# Nanobody variants against a bAvd-like domain-containing protein

The target was a bAvd-like domain-containing protein.

Target sequence: MTMSPEGAPRQRGLVLLNKAEKLIIDLAPTIDKVPKHQRYRYAARLEDALWDLVARIIEAVASGQKSKIYRIEEQLRFIHSLLRHGAERKLVRPARVGEAAQQLREIGAMIGAWRKRLQ

Starting nanobody, numbered sequentially along the chain: DVQLVESGGGLVQAGGSLRLSCAASGFTFDVYAMYWGRQAPGKGREWVSGIMGERGMKAYAKSVKGRFTISRDNAKNTLYLQMNNLKPEDTALYYCARPTDGPDPELYWGQGTQVTVSS

The predicted pose of the binder on its target:
């Protein structure tokens, strides 16, 4: 309802989508710094997976179907797995994986609550 | 009140181009992420592209990447989708969308503009 605090601009809108978009924004520096030889094998795959999360949220909202929410939950697990893989390959700092995992848990909690409201 | 009005659709031959517009009113346009979605006959609505308000970050569904370009003109409160090299499978009703300001995963959708691509 209120505007973002001065000096800390934030995108307004649906909280769930804002959290997904924040995850993308927070990971953008990591994606941009991936070495050239891993750009298409890893960085592009991670970026695509993050935007697929947004797409699955939008598709679930448009349909109102619980099955579409399960696909969001699958995507959250996939993103977490990609981040762990990236850390193992020294493409993502372990601290960044921990921070992103927390963001994924927050999104997952909201998705679970939403799924229950569709019962 | 939030209003989103799409225009620029029409009938076009495969390989052709169209530019869609979405005129927005009733809210502070530049602080919201904006999306394009589409719905082909007999199919669910799918996300096509998104653009963030503050950072201007853009993303595209895999099926349109390299062919479609999302942009916005915050001074005119208008969202655009430039569609090049159109294919029959791009035939759909195209909608722009803005997230709501609530905790629930809801979007404001426009009425849509029809794009028909003949082979």

All structures and outcomes here were computed, and none was measured.

## CDR1 and CDR2 around the target's E21

The first round combined A33S in CDR1 with M52L in CDR2, and the pair ranked higher, becoming the incumbent. A33 had only grazed the target's Q11 and E21, whereas the serine hydrogen-bonded to both. Leucine kept methionine's contacts with target E21 and I25 and exchanged Q11 for W51. A small hydroxyl plausibly suited those polar neighbours, but neither change was tested alone.

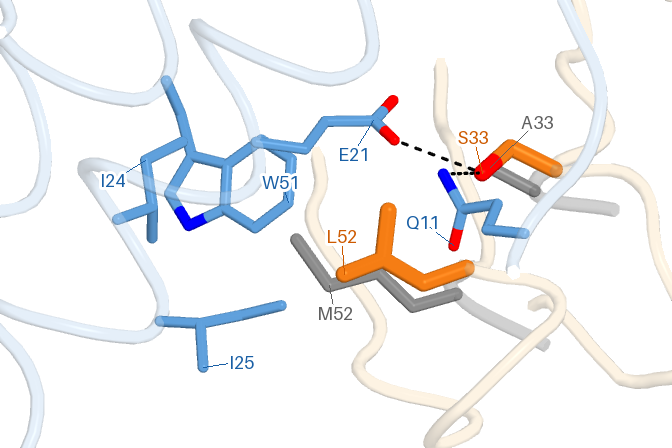
A33S and M52L near target Q11, E21, I25 and W51, with old side chains gray, new ones orange and target residues blue. Only one of the repeated predictions is pictured each time, with dashes for its possible hydrogen bonds; the description keeps to bonds found in a majority of the models.

L52H followed and brought a predicted gain, so it was kept. Histidine gave up the target's W51 and reached Q11 while staying against E21 and I25. The binder's G53 backbone also bonded to target Q11, and its M57 met target I24. A compact polar ring may have matched this partly polar site better than leucine.

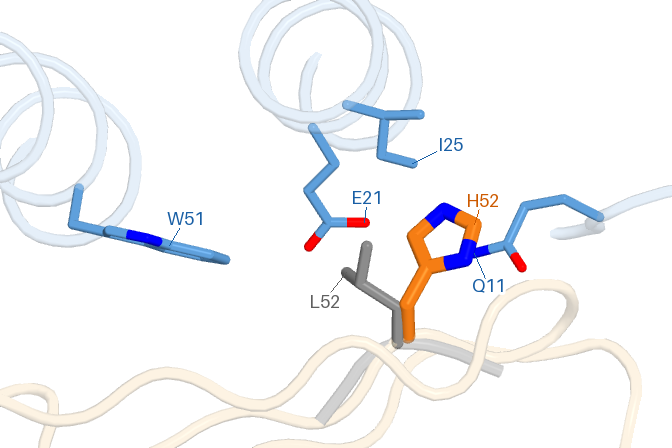
L52H among target Q11, E21, I25 and W51.

## CDR3 and CDR1 along the target's N-terminal loop

With P105D in CDR3, the design ranked far lower. Proline had rested against the target's W114, and the variant could not be placed reliably. Losing a rigid nonpolar ring beside tryptophan was a likely cause.

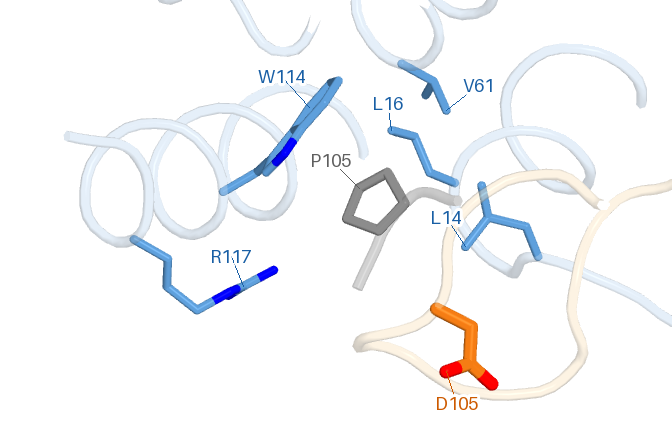
P105D laid onto the earlier design's pose, near target L14, L16, V61 and W114.

Y32R in CDR1 caused a large predicted loss. Tyrosine had lain against the target's R12 and G13, but arginine only brushed L14. The pose shifted: binder P105 gained target V61, while binder V31 lost its hold on R12 and S33 its bond to Q11. A flexible cation was probably a poor substitute for a flat ring beside the target's arginine.

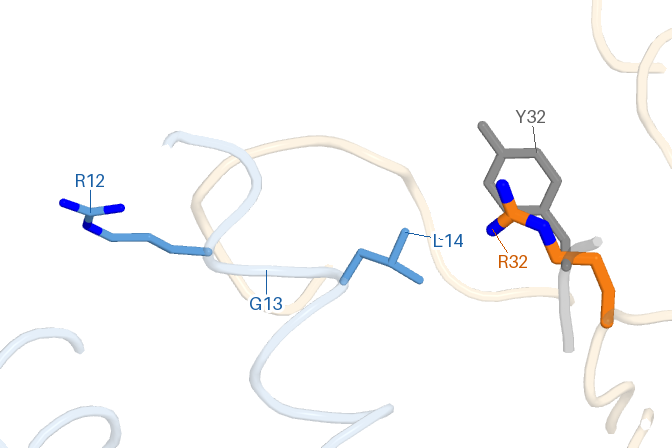
Y32R beside target R12, G13 and L14.

Predicted affinity increased with D104K in CDR3, which joined the incumbent. Aspartate had formed a salt bridge with the target's R117; lysine gave that up and scarcely reached L14. Elsewhere, binder V31 picked up target R10. These contacts did not readily explain the gain.

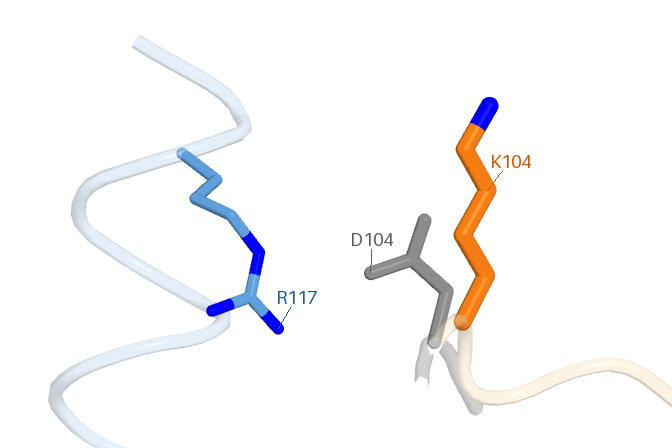
D104K with target R117.

## CDR2 position 52 and the loop contacts

H52F ranked far lower than the incumbent. Phenylalanine kept the target's E21 but left Q11 and I25 for W51 and V54. The binder's G53 and E54 lost their backbone bonds to target Q11, and its R55 came off I25. The larger, nonpolar ring seemed to unseat the neighbouring stretch of CDR2.

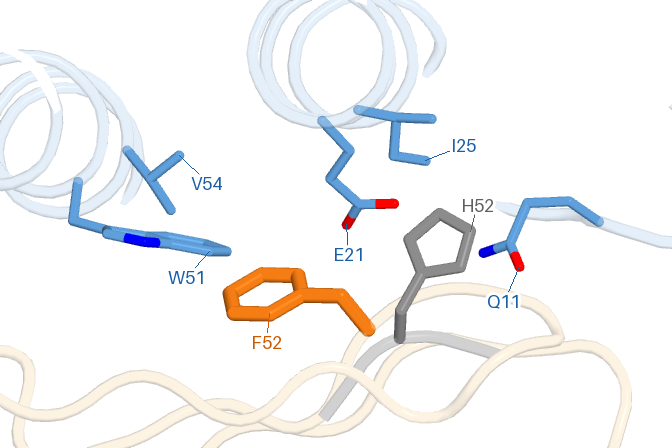
H52F among target Q11, E21, I25, W51 and V54.

The next round paired Y32R with P105F, and predicted affinity decreased sharply. The original residues had touched the target's R12 and G13, and L14 and W114, respectively; the variant gave no trustworthy arrangement. Since Y32R had already been very costly alone, phenylalanine's share could not be judged.

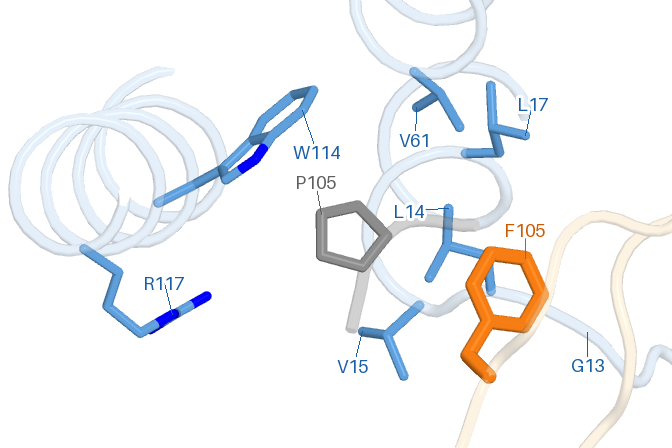
P105F laid onto the earlier design's pose, near target L14, V61 and W114.

V31D in CDR1 gave a predicted loss. Aspartate preserved valine's backbone bond and contact with the target's R12 but not its contact with R10. The binder's Y32 gained a hydrogen bond, and its D101 a salt bridge, both to target R12. The cost of partly desolvating a carboxylate may have outweighed these additions.

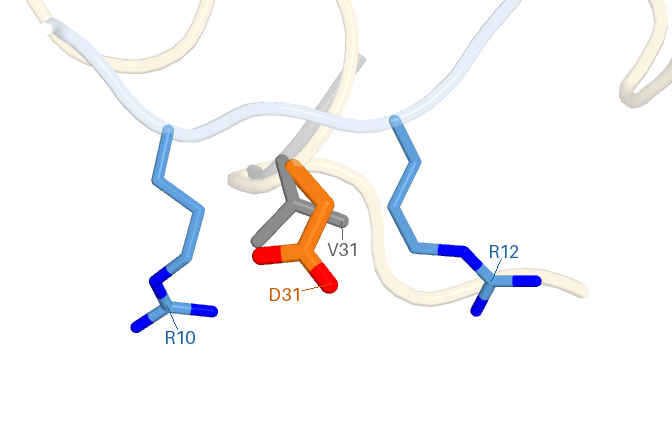
V31D beside target R10 and R12.

Back in CDR2, H52S sent the design far lower in the ranking. Where histidine had fitted against the target's Q11, E21 and I25, serine made only glancing contact with the first two, and binder V31 lost target R10. Serine was presumably too short to fill the site.

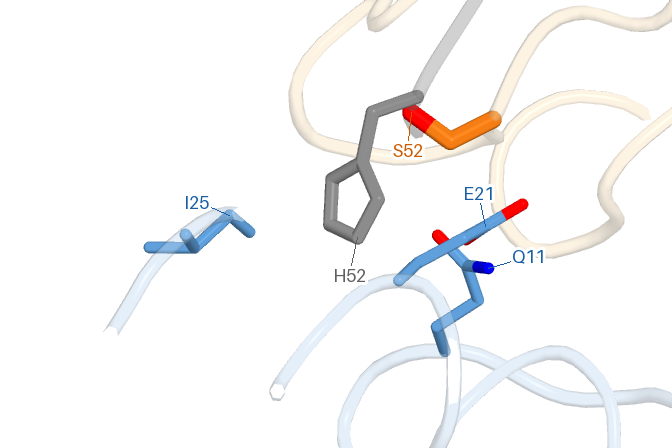
H52S with target Q11, E21 and I25.

H52I left the ranking essentially unchanged, and histidine stayed. Isoleucine contacted the target's E21 and W51, dropping Q11 and I25. Binder V31 lost target R10 and its backbone bond to R12, and binder S33 lost its bond to Q11. Nonpolar burial may have compensated, although leucine had made similar contacts and ranked below histidine.

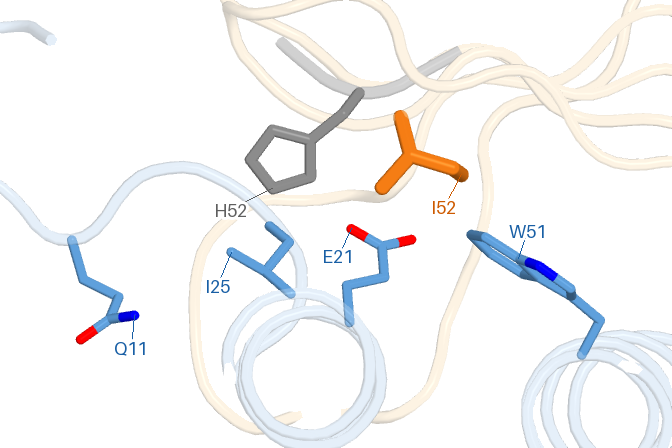
H52I among target Q11, E21, I25 and W51.

A large predicted loss came with H52D. Aspartate lost the target's Q11 and hardly reached E21 and I25, while binder E54 and V31 lost their links to target Q11 and R10, respectively. It probably underfilled the site, as serine had, and also brought negative charge toward a glutamate.

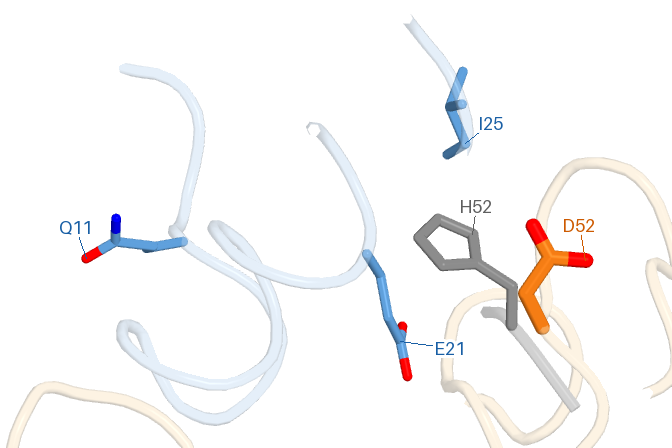
H52D with target Q11, E21 and I25.

## CDR3 and the contacts with the target's helices

T100V in CDR3 ranked higher and was carried forward. Both residues made the same main-chain hydrogen bond with the target's L14, so the contacts offered no explanation. Valine has threonine's branched shape without the hydroxyl and might have favored the local loop conformation.

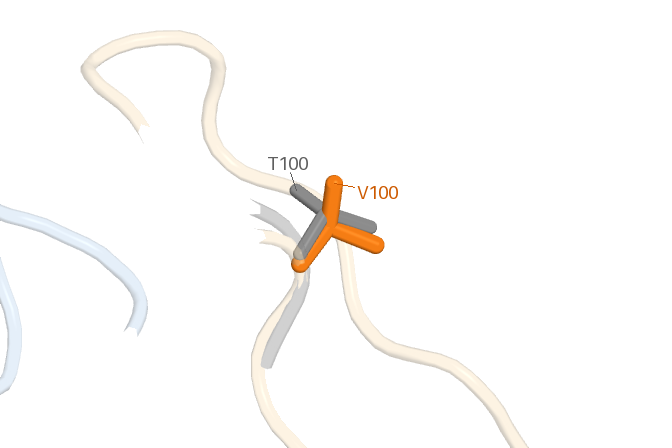
T100V, with no target residue close enough to be drawn.

Predicted affinity decreased steeply with S33D in CDR1. Serine's hydrogen bonds to the target's Q11 and E21 gave way to a carboxylate close to E21, making repulsion the likely cause. The disturbance spread: binder V31 and W47 lost backbone bonds to target R12 and E59, and binder Y32 left G13.

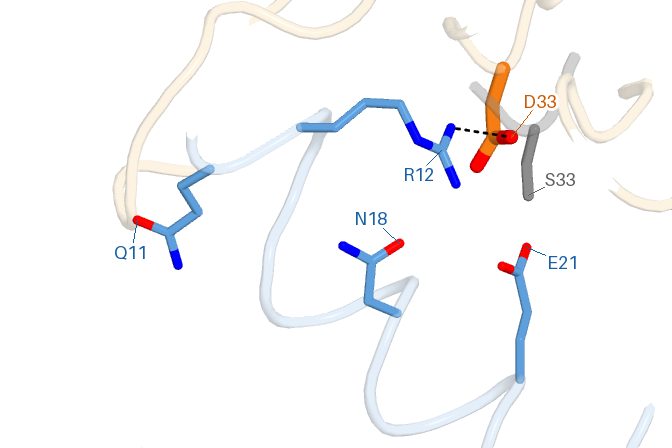
S33D near target Q11, R12, N18 and E21.

Together, A59S in CDR2 and P103L in CDR3 ranked about level with the incumbent and were not kept. Serine lay against the target's W51 as alanine had. Leucine made fuller contact with target V15, where proline had only skimmed L14 and V15. Both positions may have been tolerant, though opposing effects could have cancelled.

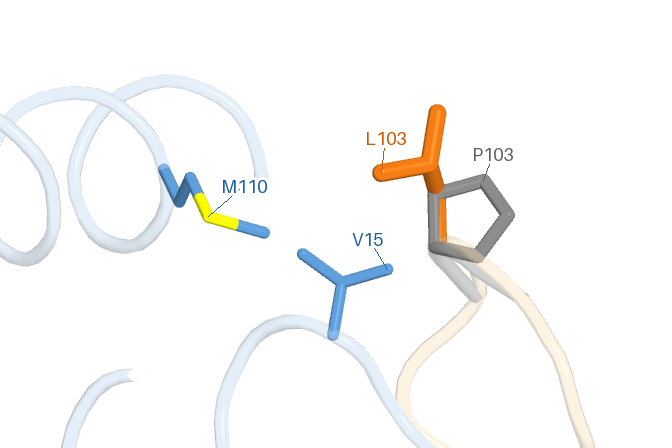
P103L near target V15 and M110.

Y35F in CDR1 produced a large predicted loss. The ring still met the target's L17 and I58, but the hydrogen bond to E21 went with the hydroxyl. This suggested that the glutamate needed a donor once the binder covered it.

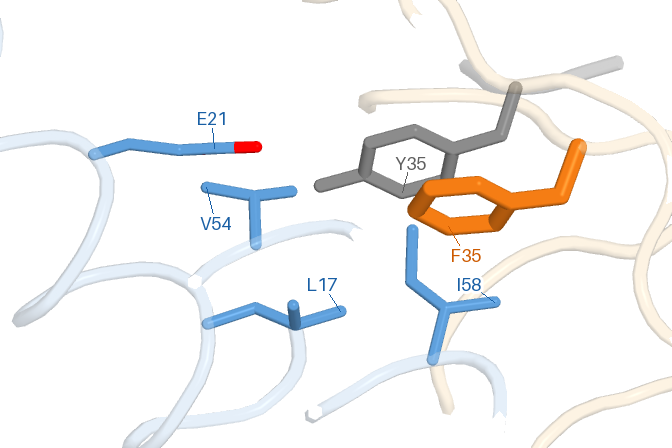
Y35F among target L17, E21, V54 and I58.

P99I in CDR3 ranked far lower. Proline had nestled against the target's G13, L14 and L17, and no dependable placement emerged for the variant. A branched side chain may have crowded that spot, or the loop may have needed proline's rigidity.

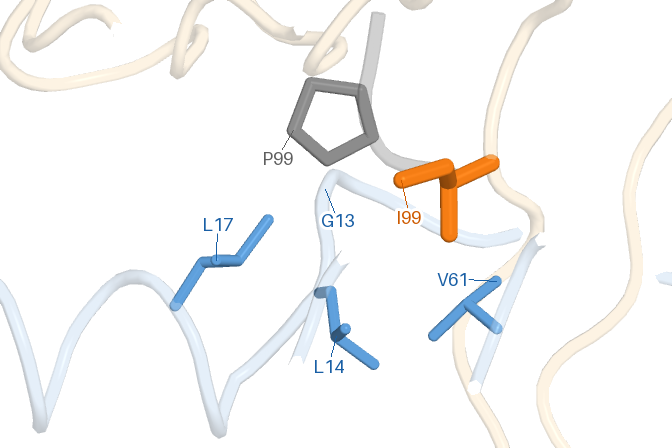
P99I near target G13, L14, L17 and V61.

## The interface as a whole

The best design carried A33S, M52H (by way of leucine), T100V and D104K. It ranked far higher than the start, and its interface was predicted with confidence.

Final sequence: DVQLVESGGGLVQAGGSLRLSCAASGFTFDVYSMYWGRQAPGKGREWVSGIHGERGMKAYAKSVKGRFTISRDNAKNTLYLQMNNLKPEDTALYYCARPVDGPKPELYWGQGTQVTVSS

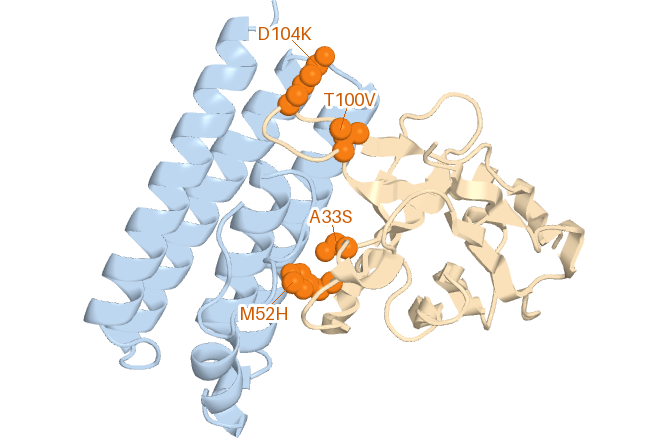
The final complex, with the target pale blue, the binder pale orange and side chains that differ from the start as orange spheres.

The predictions favored neutral hydrogen-bond donors around the target's E21, namely serine at binder position 33 and tyrosine at 35. Position 52 did best with a medium-sized side chain, histidine or isoleucine. Along the target's N-terminal loop, they preferred the binder's aromatic Y32, its compact P99, and valines at 31 and 100, which bonded through their backbones. Proline was preferred to aspartate at binder position 105, against target W114, and lysine to aspartate at 104, despite the lost salt bridge. The binder's W47, M57, L107 and W109 covered the target's nonpolar helical surface, though they were never varied.

The changes to avoid, by these predictions, were aspartate at binder positions 31, 33, 52 or 105, arginine at 32, isoleucine at 99, a very small residue or a phenyl ring at 52, and removal of the hydroxyl at 35.